# A nanobody against a DUF4189 domain: the interface, residue by residue

A tryptophan on a β-strand is the most distinctive residue of this site on a DUF4189 domain-containing protein from Hyphomicrobiales. Nearby lie valines, a leucine and a loop proline. The binder is a 120-residue nanobody. Every structure and outcome described here is computed rather than measured.

Target sequence: MGKAMARFGLKRFLFVLGFMVALGSASAQAQGQFGALSLSPEGAWGYSASFATIDIAQDRAVEECRKYGKGCQIVRVFQNVCVAVARNEDSKNVIVNWVSGYNAAERTRRALANCRNDGGTDCRILKEFCTGDAR

Starting nanobody: QVQLQESGGGLVQAGGSLRLSCAASGSIGGIIFDGWYRQAPGKQRELVAAIINRVIIKYANSVKGRFTISRDNAANTVYLQMNSLKPEDTAVYYCNVWSLVNPSSVRSYWGQGTQVTVSS

This is the structural model for those sequences.
Amino acid sequence: MGKAMARFGLKRFLFVLGFMVALGSASAQAQGQFGALSLSPEGAWGYSASFATIDIAQDRAVEECRKYGKGCQIVRVFQNVCVAVARNEDSKNVIVNWVSGYNAAERTRRALANCRNDGGTDCRILKEFCTGDAR
Amino acid sequence: QVQLQESGGGLVQAGGSLRLSCAASGSIGGIIFDGWYRQAPGKQRELVAAIINRVIIKYANSVKGRFTISRDNAANTVYLQMNSLKPEDTAVYYCNVWSLVNPSSVRSYWGQGTQVTVSS
Repeated sequence: MGKAMARFGLKRFLFVLGFMVALGSASAQAQGQFGALSLSPEGAWGYSASFATIDIAQDRAVEECRKYGKGCQIVRVFQNVCVAVARNEDSKNVIVNWVSGYNAAERTRRALANCRNDGGTDCRILKEFCTGDAR
Repeated sequence: QVQLQESGGGLVQAGGSLRLSCAASGSIGGIIFDGWYRQAPGKQRELVAAIINRVIIKYANSVKGRFTISRDNAANTVYLQMNSLKPEDTAVYYCNVWSLVNPSSVRSYWGQGTQVTVSS
């Protein structure tokens, strides 16, 4: 879709569909691009993706975490990235690591390696998710 | 590496006071959470008091007005002042500290716990 029909000067076009904002409705706003990760000390967790604002993304991640644990706290906000989250299985020395970017296999590999390099034992992937249009 | 050690628990009569301390064996950088939890026999561990991002303080409803959390950074110590103690406050109390050790990593530190027993 990047090629112009004319051979001179016209290589750019915008997806007009991405400008549905011109219809004047709130639904024409940009899709949500924010996500967040929330953790509790007991190992409960929650995440959110594809929300319009940081505040909404944070509230949703905490709400999801609170279904399973107490003391849920936001540890990171994400925007237009894919994320792999790893954690160790030791309840006394909890290590949580996340990696964003890369392809999916590399994200996962790096998250597990970072968890181990930080001293984690029996590290595993908690979740992989993407925010916005990231792949 | 860094270890947390609680102290200051014990047996106290209802209406009494105790001050719990949680000393770290070294400096903890990037602190984003200080918390005191308690666990009574047969119950789930519950958050009692927290300092979030060094400035926001929260308490469980059951302890508001009676308990005060604070931190002394020079001493690497978190405190829980407990006044007007009730038998329902009987539990093992645990200190928890979260550190953002780098932009992609959080580490949580737990103490071993200190017993608080409140007799009527």

Numbering is sequential along each chain and follows no antibody scheme. In the starting model, the binder's CDR3 pairs backbone to backbone with target V94, V96 and W98, while CDR1 and CDR2 meet target Q73. Both chains have a W98. Substitutions always refer to the binder, and each variant is built on and compared with the running best, initially the starting design.

## The strand edge and its flanks

I52L/W98R changes a CDR2 isoleucine resting on target Q73 and a CDR3 tryptophan lying against target L39, S40 and P41. With the pair in place, the binder is predicted to underperform the running best. No reliable pose emerges. A charge may suit this largely nonpolar patch poorly, but neither substitution is tested alone.

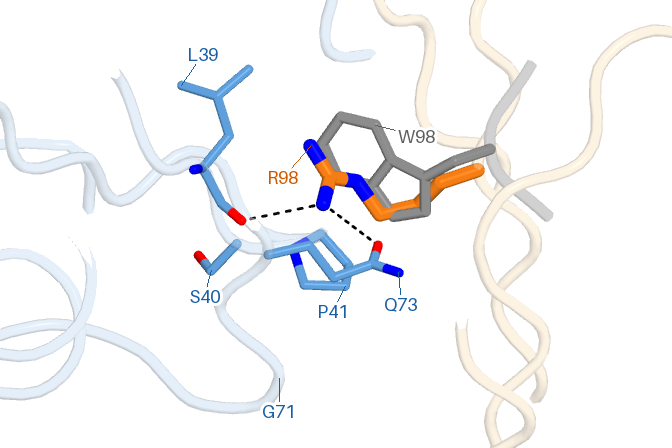
W98R beside target L39, S40, P41, G71 and Q73, with the old side chain gray, the new one orange and target residues blue. In every panel, a dashed line is a polar contact in that particular model; the text counts only contacts that most of the models share.

S108A removes a hydroxyl from a CDR3 residue that pairs with the backbone of target V94. It leaves predicted binding essentially unchanged. Alanine keeps the hydrogen bond, which involves only main-chain atoms.

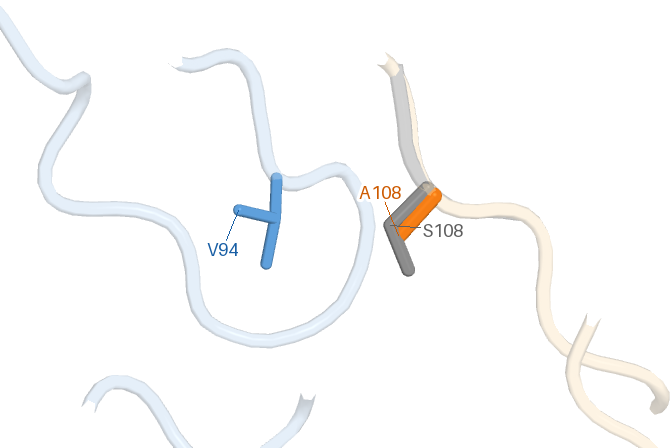
S108A beside target V94.

S108D puts an acid at that same position opposite target V94. Modelled binding is preserved. Aspartate hydrogen-bonds to target N93 and the V94 backbone and packs against V94, perhaps merely compensating for the original main-chain pairing, which no longer appears.

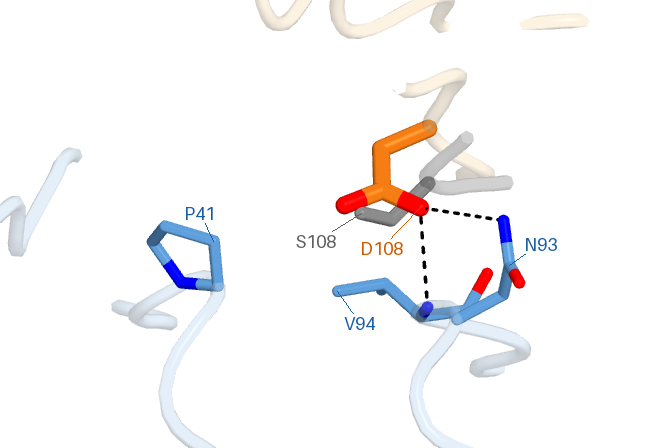
S108D with target P41, N93 and V94.

F33T replaces a CDR1 ring that leans on target Q73. Predicted affinity is retained. Threonine both touches and hydrogen-bonds to Q73, while binder S104 loses a bond to target N97. The ring seems dispensable.

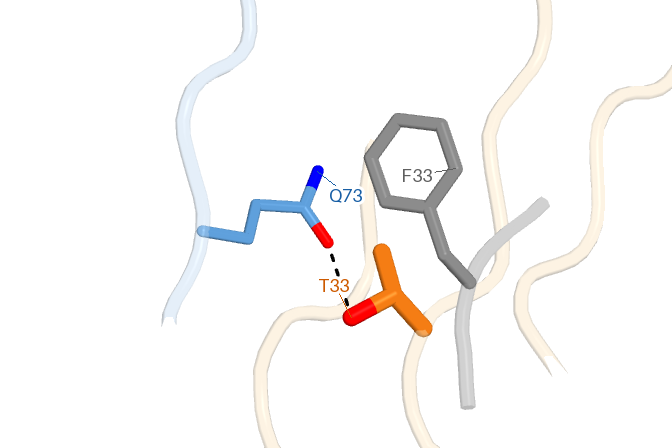
F33T beside target Q73.

P103V alters a CDR3 proline that only grazes target R76 and W98. The variant appears in the model to match the running best. Its backbone gains a hydrogen bond to target W98, evidently of little net value.

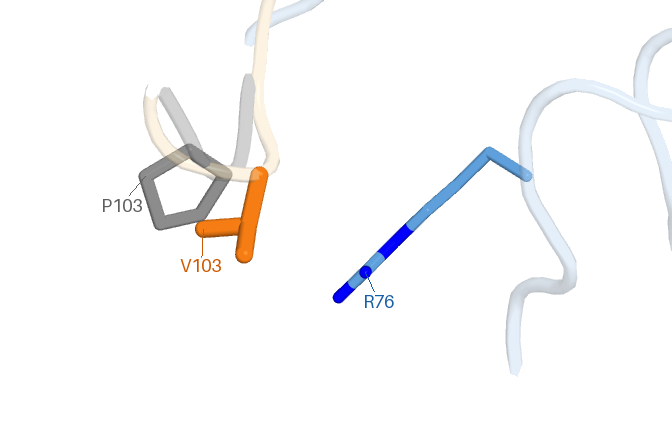
P103V near target R76.

## Around the target's tryptophan

S104K lengthens a serine that lies against target W98 and bonds through its backbone to W98 and N97. It leaves computed binding about where it was. Lysine keeps all these contacts and adds none. The starting design remains the running best.

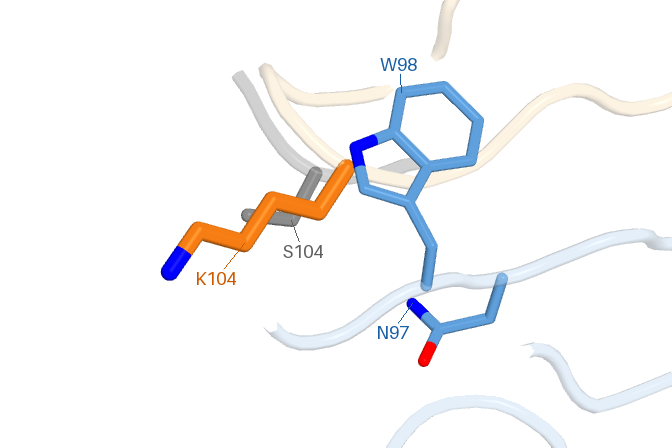
S104K with target N97 and W98.

L100F makes an aromatic residue of a CDR3 leucine that packs against target W98. Predicted binding is greatly improved. Phenylalanine reaches target V75 as well as W98, and its broad ring probably covers this nonpolar surface more fully. Binder I32, L47 and S105 also gain contacts with target Q73, K70 and V96, respectively, although binder Y37 leaves target P41. L100F is carried forward.

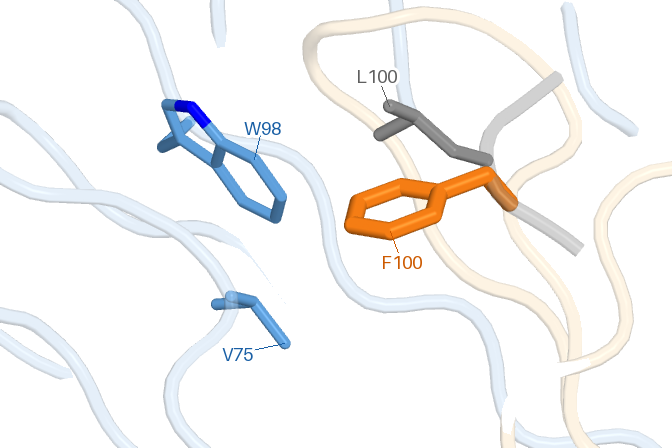
L100F with target V75 and W98.

I32M changes a CDR1 residue whose backbone now bonds to target Q73. Expected affinity stays level with the running best. Methionine keeps that bond and packs against target Q73 and V75, but contacts elsewhere are both gained and lost, which may cancel any benefit.

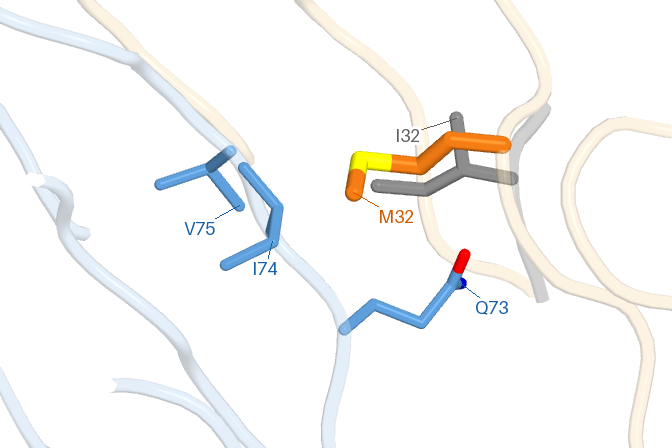
I32M with target Q73, I74 and V75.

## Between the proline loop and the strand

F33S/W98S removes two binder rings, F33, now against target P41, and W98, against target L39, S40 and P41. The binder is predicted to match the running best. S33 makes no lasting contact and S98 only brushes P41. New contacts may compensate: binder N96 and S108 engage target P41, and binder V106 reaches target L39.

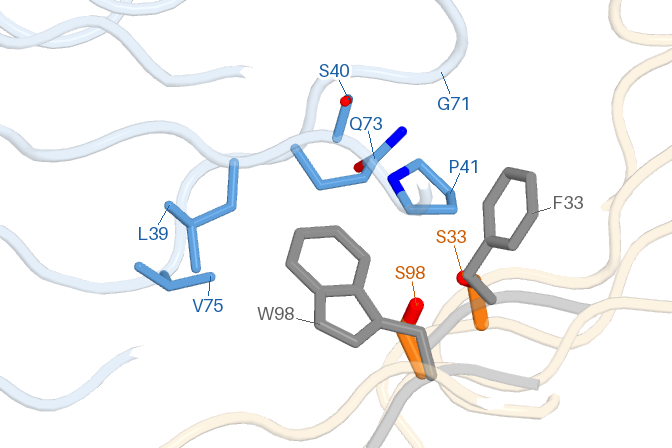
W98S and F33S with target L39, S40, P41, G71, Q73 and V75.

S104V/V106L changes the serine bonded to target N97 and W98, along with a CDR3 valine that touches target V75, V96 and W98 and pairs with the V96 backbone. The pair weakens predicted binding. V104 loses the N97 bond, L106 stops packing on V96, and binder F100 loses target V75. Extra bulk may displace the loop, though either substitution could be responsible.

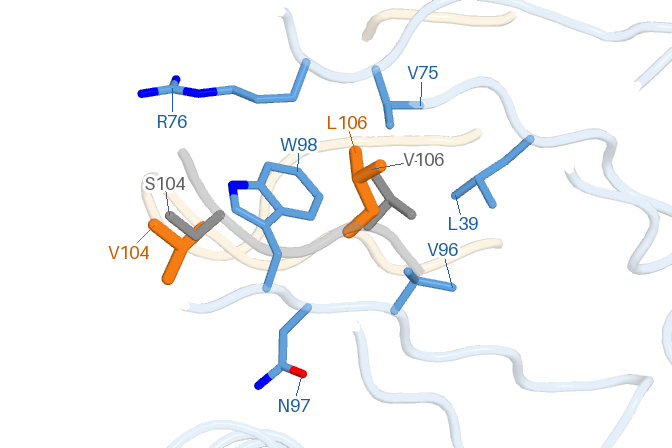
V106L and S104V with target L39, V75, R76, V96, N97 and W98.

S104R places arginine at the serine that contacts target N97 and W98. Modelled binding is impaired. Arginine keeps those contacts, while binder L47 loses target K70 and binder S105 loses its bond to target V96. The local contacts do not explain the decline, and charge alone is an unconvincing cause, since lysine is tolerated in the starting design.

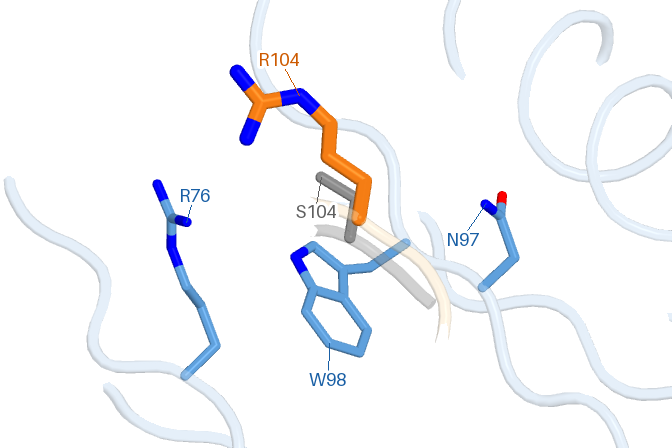
S104R with target R76, N97 and W98.

F33V shrinks the CDR1 ring resting on target P41. Predicted affinity is retained. Valine makes only glancing contact with target Q73, and binder Y37 returns to P41, possibly standing in for the ring.

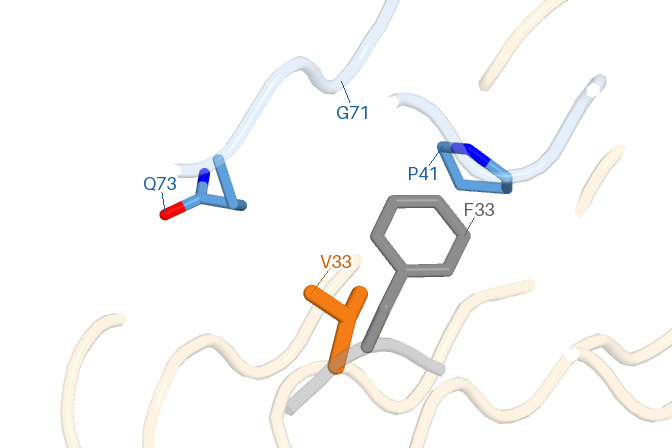
F33V with target P41, G71 and Q73.

V106T swaps a methyl for a hydroxyl on the valine that contacts target V75, V96 and W98. With it in place, the binder is predicted to outbind the running best by a wide margin. Threonine keeps the V96 backbone pairing and W98 contact but gives up packing on V75 and V96. Binder S108 now touches and hydrogen-bonds to target P41, and binder W110 reaches target E42. The new hydroxyl has no evident partner, so the gain may come from a better-seated CDR3. V106T is carried forward.

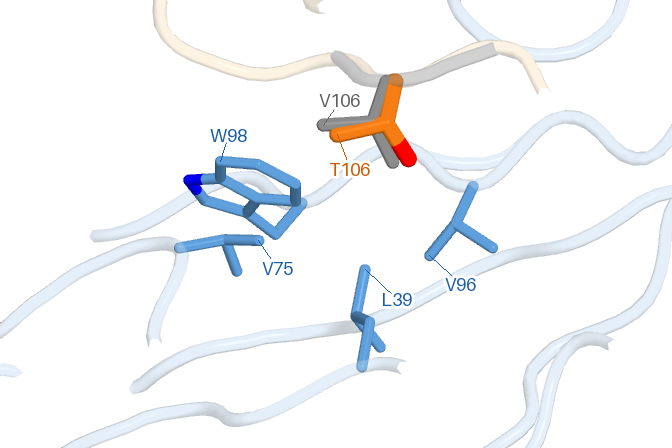
V106T with target L39, V75, V96 and W98.

S108A now removes a hydroxyl bonded to the backbone of target P41. It leaves computed binding essentially unchanged. Alanine still touches P41 and pairs with target V94, suggesting that the lost bond matters little.

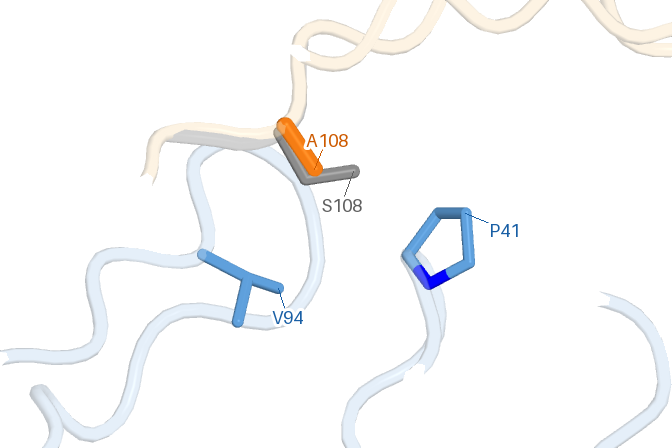
S108A with target P41 and V94.

F33L/W98F trims binder F33, against target P41 and G71, and binder W98, which now spans target L39, S40, P41, Q73 and V75. Predicted binding is improved. L33 settles on G71 and Q73, while F98 keeps L39, S40 and P41. Binder Y37 gains P41 and binder T106 gains L39. Smaller hydrophobic residues may let their neighbors close in, but the credit cannot be divided. Both substitutions are carried forward.

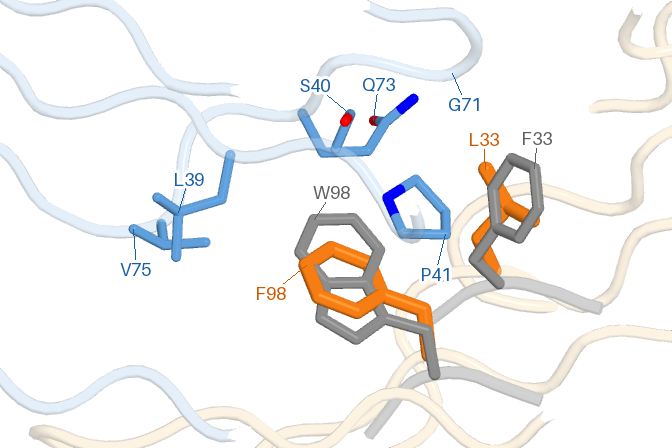
W98F and F33L with target L39, S40, P41, G71, Q73 and V75.

## CDR3 and the loop periphery

T106I/S108T enlarges two strand-pairing residues: binder T106, which touches target L39 and W98 and pairs with V96, and binder S108, which contacts target P41 and V94. Predicted affinity falls far below the running best. Both backbone pairings survive, I106 adds target V75, and T108 packs on V94 and shifts its side-chain bond there from P41. Crowding or the lost hydroxyl at 106 could be the cause, though neither substitution is isolated.

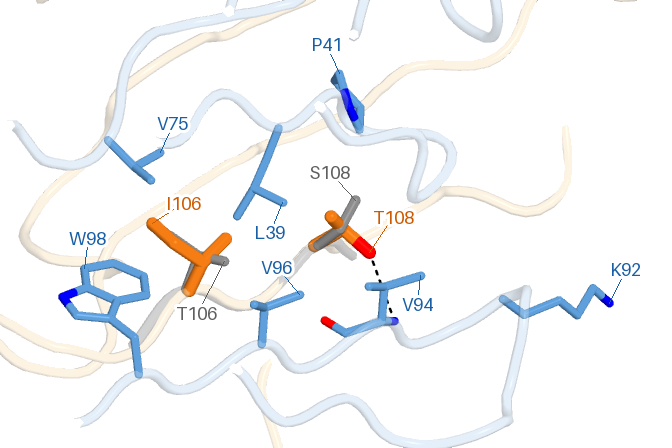
T106I and S108T with target L39, P41, V75, K92, V94, V96 and W98.

I56K/P103S alters a CDR2 isoleucine with no persistent target contact and the proline skimming target R76 and W98. The variant is expected to match the running best. Neither new residue engages the target further, consistent with peripheral positions.

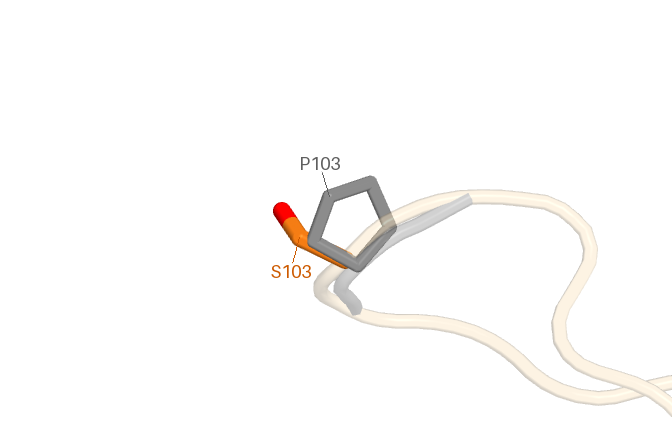
P103S, with no target residue close enough to be drawn.

S108A, on this newer background, again removes the hydroxyl bonded to target P41. It leaves predicted binding about the same. The P41 packing and V94 pairing persist. Binder Y37 trades a bond to target K70 for one to E42, and binder W110 loses target K92.

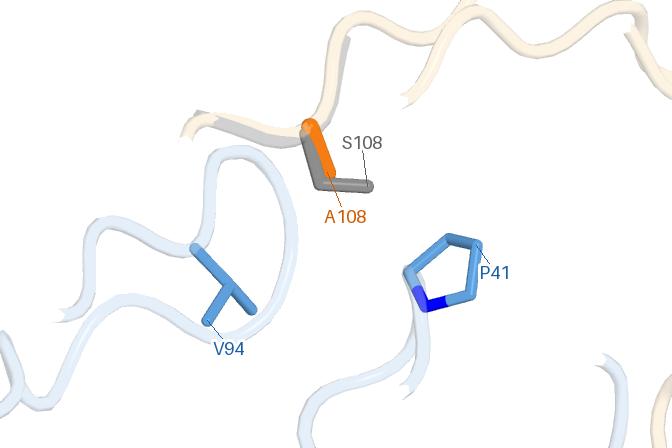
S108A beside target P41 and V94.

## What the target asks of a binder

The best design overall carries F33L/W98F/L100F/V106T. It is predicted to bind far better than the starting design, with a confidently modelled interface.

Final nanobody: QVQLQESGGGLVQAGGSLRLSCAASGSIGGIILDGWYRQAPGKQRELVAAIINRVIIKYANSVKGRFTISRDNAANTVYLQMNSLKPEDTAVYYCNVFSFVNPSSTRSYWGQGTQVTVSS

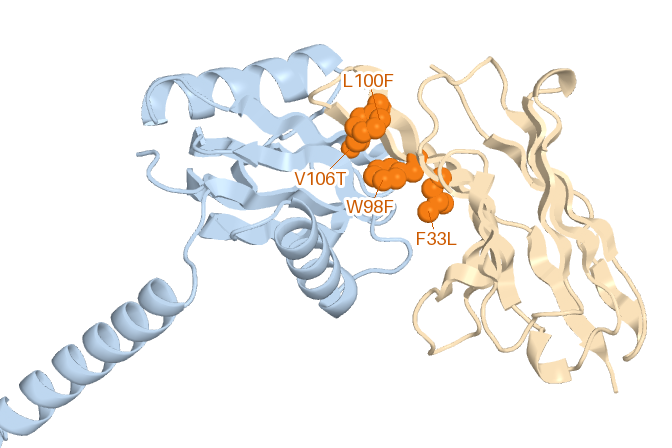
The final complex, with the target pale blue, the binder pale orange and side chains that differ from the start as orange spheres.

The predictions favor a CDR3 whose positions 104, 106 and 108 pair with the backbones of target W98, V96 and V94, supported by bonds from binder S105 and R107 to target D118. The clearest preferences are phenylalanine at 100, covering target V75 and W98, and small, polar threonine at 106. Leucine at 33 and phenylalanine at 98 are favored as a pair, beside target Q73 and the L39–P41 stretch, though neither position strictly needs a hydrophobic residue. Framework Y37 and W110 also cover target P41 and E42.

Serine serves at binder 104, and serine or alanine at 108, while 32, 56 and 103 tolerate the changes tried. The predictions argue against arginine at 104 and, less certainly because they occur only in pairs, against arginine at 98 and leucine or isoleucine at 106.